# A nanobody against a DUF6894 domain-containing protein

The target was a DUF6894 domain-containing protein from Bosea sp. Leaf344.

Target sequence: MTRYYFDTGDQAAAPDEDGLDLEDSEAALRAALAALPDMLRDRDVASVREELAITVRDEAGPLFLTTVKLLARDR

Starting nanobody, numbered sequentially along the chain: QVQLVESGGGLVQPGGSLRLSCAASGFTSNSYSVNWYRQVPGQGLEWVTSISSGGSALYADSVKGRFTVSRDNPKSTVSLQMNSLKPEDTGVYYCMALYFSLPVTKHWGQGTQVTVSS

In silico complex, binder last:
């Protein structure tokens, strides 16, 4: 059982101070991937070009960066 | 004034079943995950299972195939069906809501006791 942290914001600007105990890093990655649709659901259309990011780390440091990037054709 | 309330704990024989419930109130949206932990006296919290707002579930290896978590967003409740219970499953079960904000926010329930003993 390892504690994983889910830091949010660009370059992990909003650190998770509590964390979540999960069995392994795959479980942590899946938790981050499950959260991305919820973050997208709340996104304002005016911010469509901003990246959504969750950095998964353990006590030794960052493990995964998960991100969603929305690209629109210029008009 | 976010509140989480666990219920459904009790005494059950090995091989039996229990259904725990986590009722949430005070949230302004359903955009939070719910996580179940358990505590055995003298030990730290052990993660059991998690469910996203969209219903995607993760399980600890020790409970895979025996426990099923489900979610009813209109009723703001999460259920944990616990089958084939073992003495090792004994503990206080807590639900925790994880809201992905900047930074993330966690809310805890009070816990419900599960005892598996002959």

Every structure and every change in binding described here came from computational prediction, not measurement.

## The CDR3 and CDR2 loops

Round 1 applied F100Y to CDR3 of the starting nanobody, the first template (the best design so far). That template could not be placed reliably on the target, so F100 had no known partners. Predicted binding was weaker. The placement remained uncertain, leaving no contacts to explain the loss.

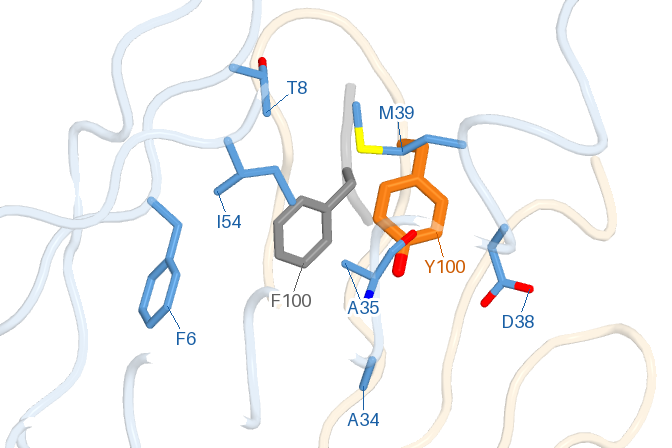
F100Y, with the old side chain in gray, the new one in orange and target residues, including F6, A35, M39 and I54, in blue. The close-ups each come from a single predicted structure, whose polar contacts are dashed; the description keeps to bonds found in a majority of the models.

Round 2 removed a positive charge from CDR3 with K106N, at another position whose partners were unknown. The variant was predicted to bind more weakly. It had no dependable pose either, so the role of the charge stayed open.

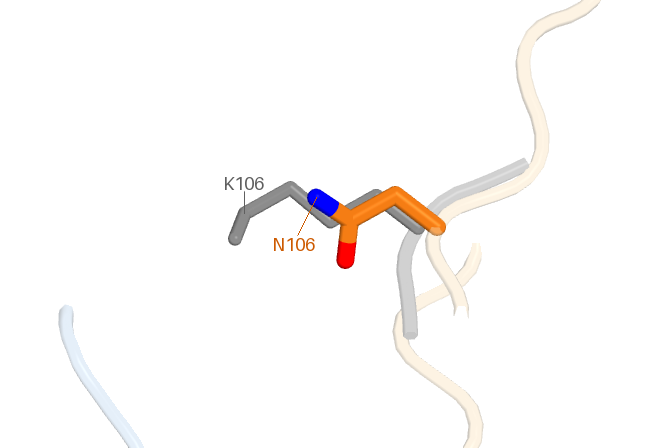
K106N, with the old binder laid onto the new pose and no target residue near enough to draw.

In round 3, F100Y/P103W enlarged two CDR3 residues, neither with established contacts. Predicted binding fell below the template's. The complex was still unresolved, and the tryptophan's own effect could not be judged.

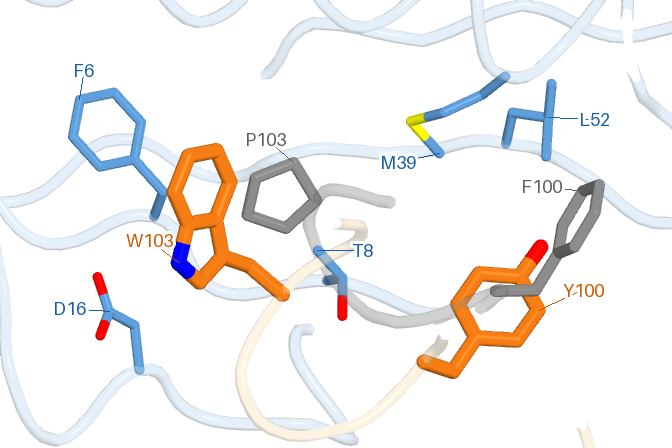
F100Y/P103W near target F6, T8, D16 and M39, with the old binder laid onto the new pose.

Round 4 moved to CDR2, where S53F/L58R put an aromatic ring and a charge at two similarly unmapped positions. Weaker binding was predicted. No trustworthy pose emerged to suggest which mutation was responsible.

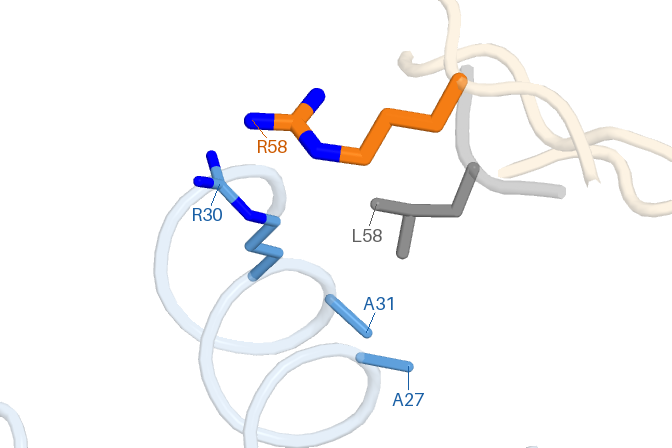
L58R beside target A27, R30 and A31.

Round 5 tested F100I, exchanging the ring, its partners still unknown, for a branched aliphatic group. Predicted binding weakened, with no reliable contacts to say why. The starting sequence remained the template.

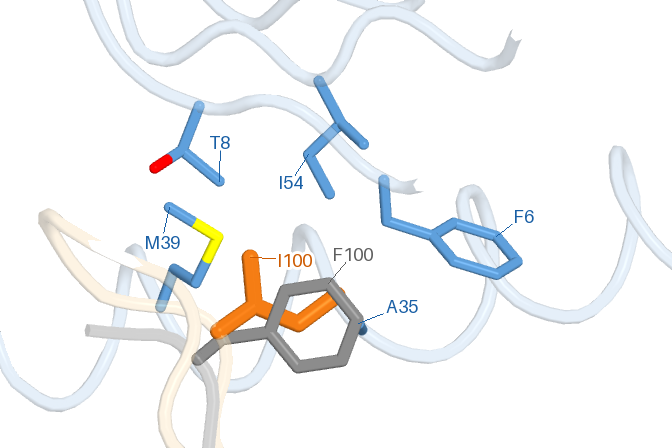
F100I among target F6, T8, A35, M39 and I54.

## Side chains of CDR1 and CDR3

In round 6, S31T/S101T added a methyl group to one serine in CDR1 and another in CDR3, neither with defined contacts. Predicted binding became much stronger, and the variant took over as the template. The nanobody now had a credible pose: T31 rested against the target's helical D38 and D42 and hydrogen-bonded to D42, while T101 formed a backbone hydrogen bond with target T8 on a strand. Threonine keeps the hydroxyl of serine but adds surface and favors extended backbone shapes, which may have settled the loops. Neither mutation could be credited separately.

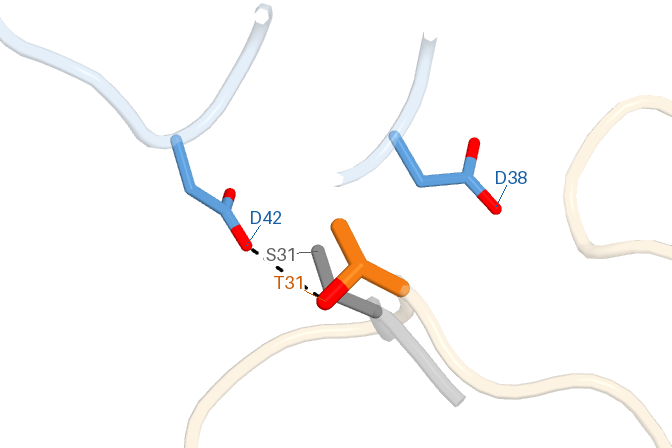
S31T next to target D38 and D42.

Round 7 introduced Y99K in CDR3, where the tyrosine only grazed target D42. The prediction was for stronger binding, and K99 was carried forward. It formed a salt bridge with D42, and the nanobody's T31 and S53 gained a contact and a hydrogen bond, respectively, with target R41. A flexible, positive side chain probably suited this acidic spot better than a ring and drew the neighboring loops closer to the helix.

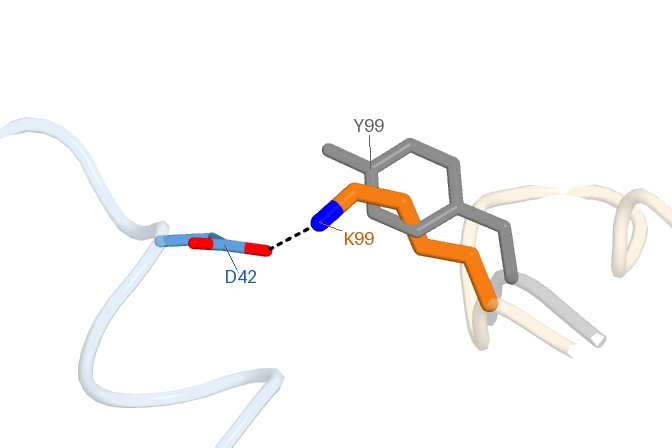
Y99K beside target D42.

## Along CDR3

Round 8 made M96I at the base of CDR3, where the methionine lay against target L20. Predicted binding was far weaker. I96 kept no consistent contact, and the nanobody's T31, L58 and K106 lost their packing against target R41, R30 and L20, respectively. The shorter, branched isoleucine apparently could not reach L20, and the scattered losses suggested that the whole nanobody had shifted.

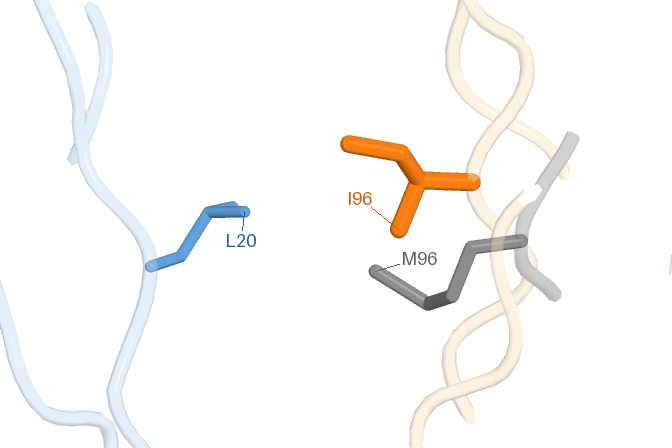
M96I near target L20.

Round 9 combined L98K/F100Y. In the template, L98 touched target L20, and F100 nestled among target F6, A35, M39 and I54. Predicted binding dropped sharply. The pose was no longer reliable, plausibly because both mutations brought polar groups to hydrophobic surfaces, although their effects could not be separated.

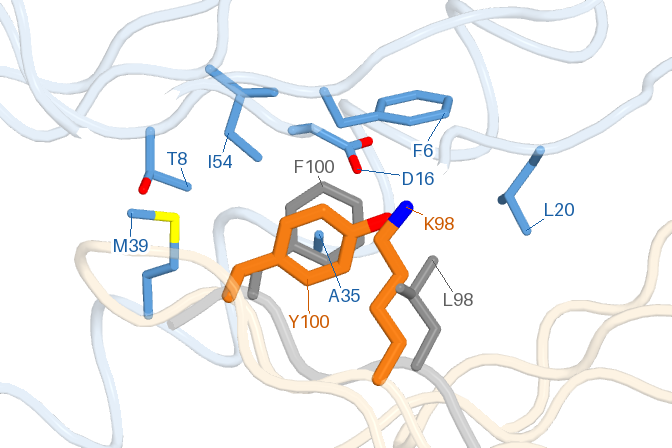
L98K/F100Y with target residues including F6, L20, A35, M39 and I54.

Round 10 reversed a charge with K106E. The lysine had formed a salt bridge with target D16 and leaned on target L20. Much weaker binding was predicted, and the placement became uncertain. Glutamate would forfeit the bridge and probably be repelled by the target loop carrying D16 and D18. A need for positive charge here also fitted the earlier K106N result.

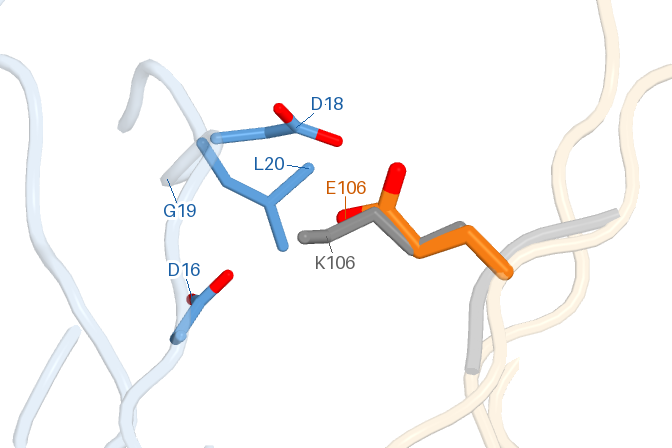
K106E near target D16, D18, G19 and L20, with the variant laid onto the template's pose.

In round 11, F100L replaced the ring that contacted target F6, A35, M39 and I54. The variant was predicted to bind far more weakly and lacked a dependable pose. With tyrosine and isoleucine also disfavored on the starting sequence, this pocket seemed to require a large, flat and wholly nonpolar group.

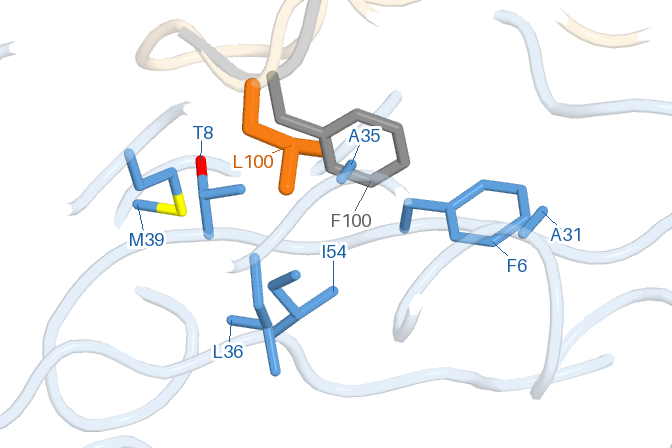
F100L among target residues including F6, A35, M39 and I54.

Round 12 tested L102S, removing a leucine that covered target T8, G9 and A14. Predicted binding was essentially unchanged, and the template was retained. S102 hydrogen-bonded to T8, while the nanobody's K106 lost touch with target L20. The new polar bond may have roughly offset the lost packing.

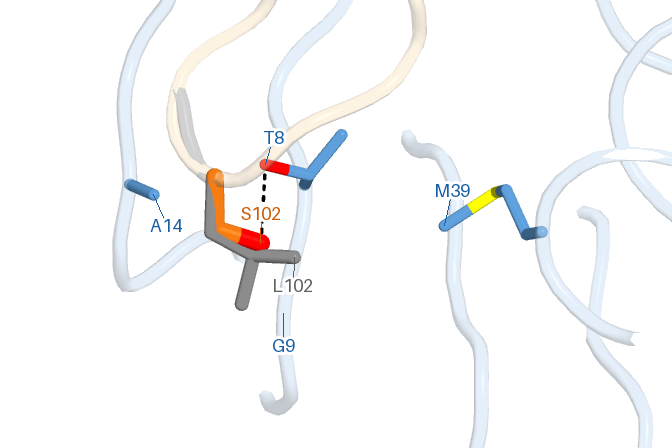
L102S beside target T8, G9, A14 and M39.

Round 13 paired that mutation with its neighbor in T101G/L102S. T101 had made the backbone hydrogen bond to target T8, and L102 the contacts with T8, G9 and A14. Predicted binding weakened greatly. G101 preserved the backbone bond, but S102 only brushed T8 and A14, and the nanobody's T31 parted from target R41. Because L102S alone was tolerated, the glycine was implicated, at least in this combination. It probably left the loop too flexible to hold its neighbors in position.

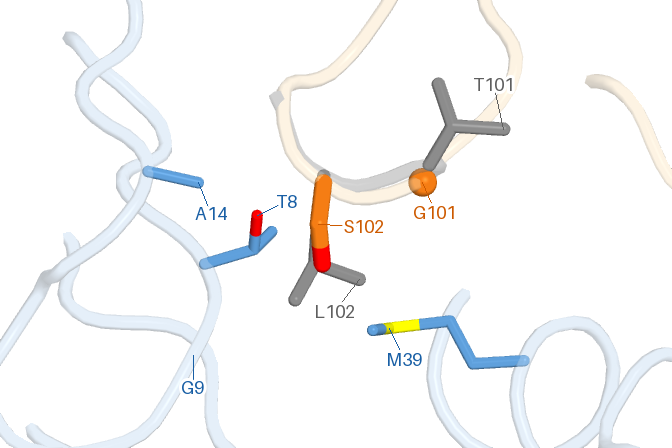
T101G/L102S near target T8, G9, A14 and M39.

## CDR1 and the adjoining loops

Round 14 placed N35M at the end of CDR1, where the asparagine had no persistent target contact. Predicted binding was stronger, and this variant became the template. M35 reached target L20 and L22. The longer, nonpolar side chain likely filled a gap over these strand leucines, extending the patch already formed by the nanobody's M96 and L98.

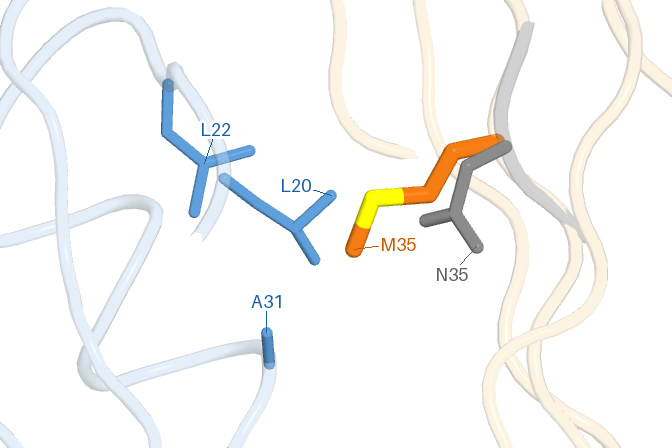
N35M beside target L20, L22 and A31.

Round 15 added two positive charges through T31R/S50K. T31 had contacted target D38, R41 and D42, hydrogen-bonding to D42, while S50 in CDR2 lightly touched target L22. A large loss of binding was predicted. No reliable pose remained. Arginine may have been too bulky or too close to R41 despite the nearby acids, and lysine may have been ill-suited to L22; either could have caused the loss.

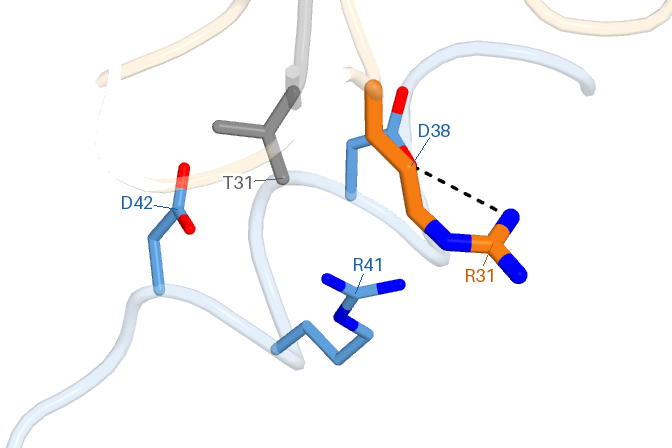
T31R near target D38, R41 and D42.

Round 16 tested Y32F/K106T. Y32 in CDR1 had made marginal contact with target D38, whereas K106 held the salt bridge to D16 and lay against L20. Predicted binding was much weaker, and the placement was again uncertain. Losing the bridge was a plausible cause, consistent with both other mutations at position 106, but a contribution from Y32F could not be excluded.

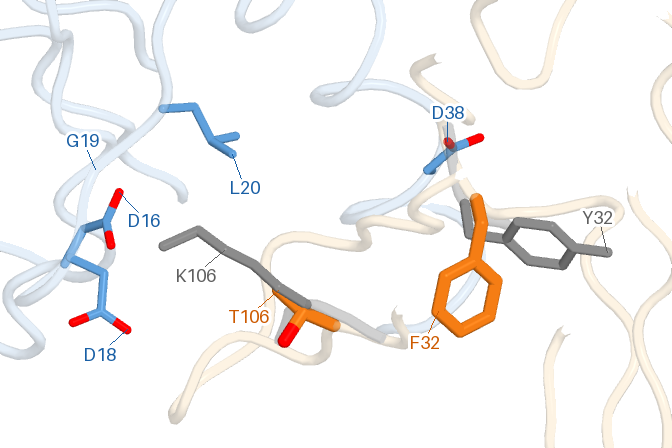
Y32F/K106T near target D16, D18, L20 and D38, with the variant laid onto the template's pose.

## The complex as a whole

The best design was the round 14 template, carrying S31T/N35M/Y99K/S101T. Its interface was modelled with confidence, and its predicted binding was far stronger than that of the starting nanobody.

Final sequence: QVQLVESGGGLVQPGGSLRLSCAASGFTSNTYSVMWYRQVPGQGLEWVTSISSGGSALYADSVKGRFTVSRDNPKSTVSLQMNSLKPEDTGVYYCMALKFTLPVTKHWGQGTQVTVSS

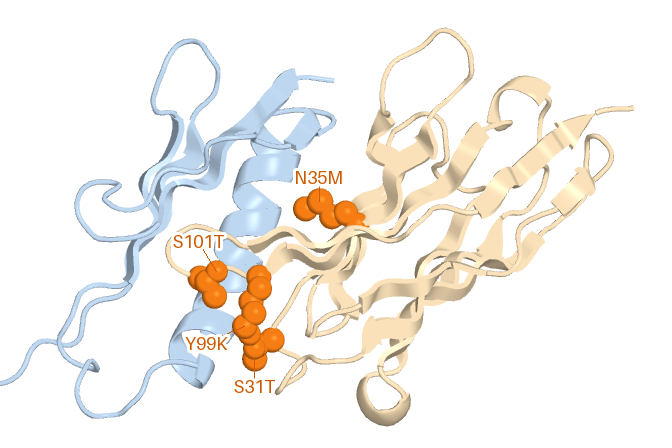
The final complex, with the target in pale blue, the nanobody in pale orange and side chains differing from the start as orange spheres.

The predictions favored a binder that covered two hydrophobic sites on the target. The pocket of F6, A35, M39 and I54 preferred phenylalanine at nanobody position 100. The strand bearing L20 and L22 suited long nonpolar side chains, supplied by the nanobody's M35, M96 and L98 and supported by framework Y37 and W47, which were never varied.

Around these sites, the predictions favored lysines at nanobody positions 99 and 106, paired with target D42 and D16. They also favored threonines at 31 and 101, introduced together, to engage target D42 and the T8 strand. Nanobody S53 hydrogen-bonded to target D38 and R41, while position 102 accepted either leucine or serine.

The clearest things to avoid, on these predictions, were replacing F100, shortening M96 to a branched residue and removing or reversing the charge of K106. Glycine at 101 and new positive charges at 31, 50 or 98 also accompanied large predicted losses, though only in combinations. Added charge appeared most useful where it directly faced an acidic target residue and had room to fit.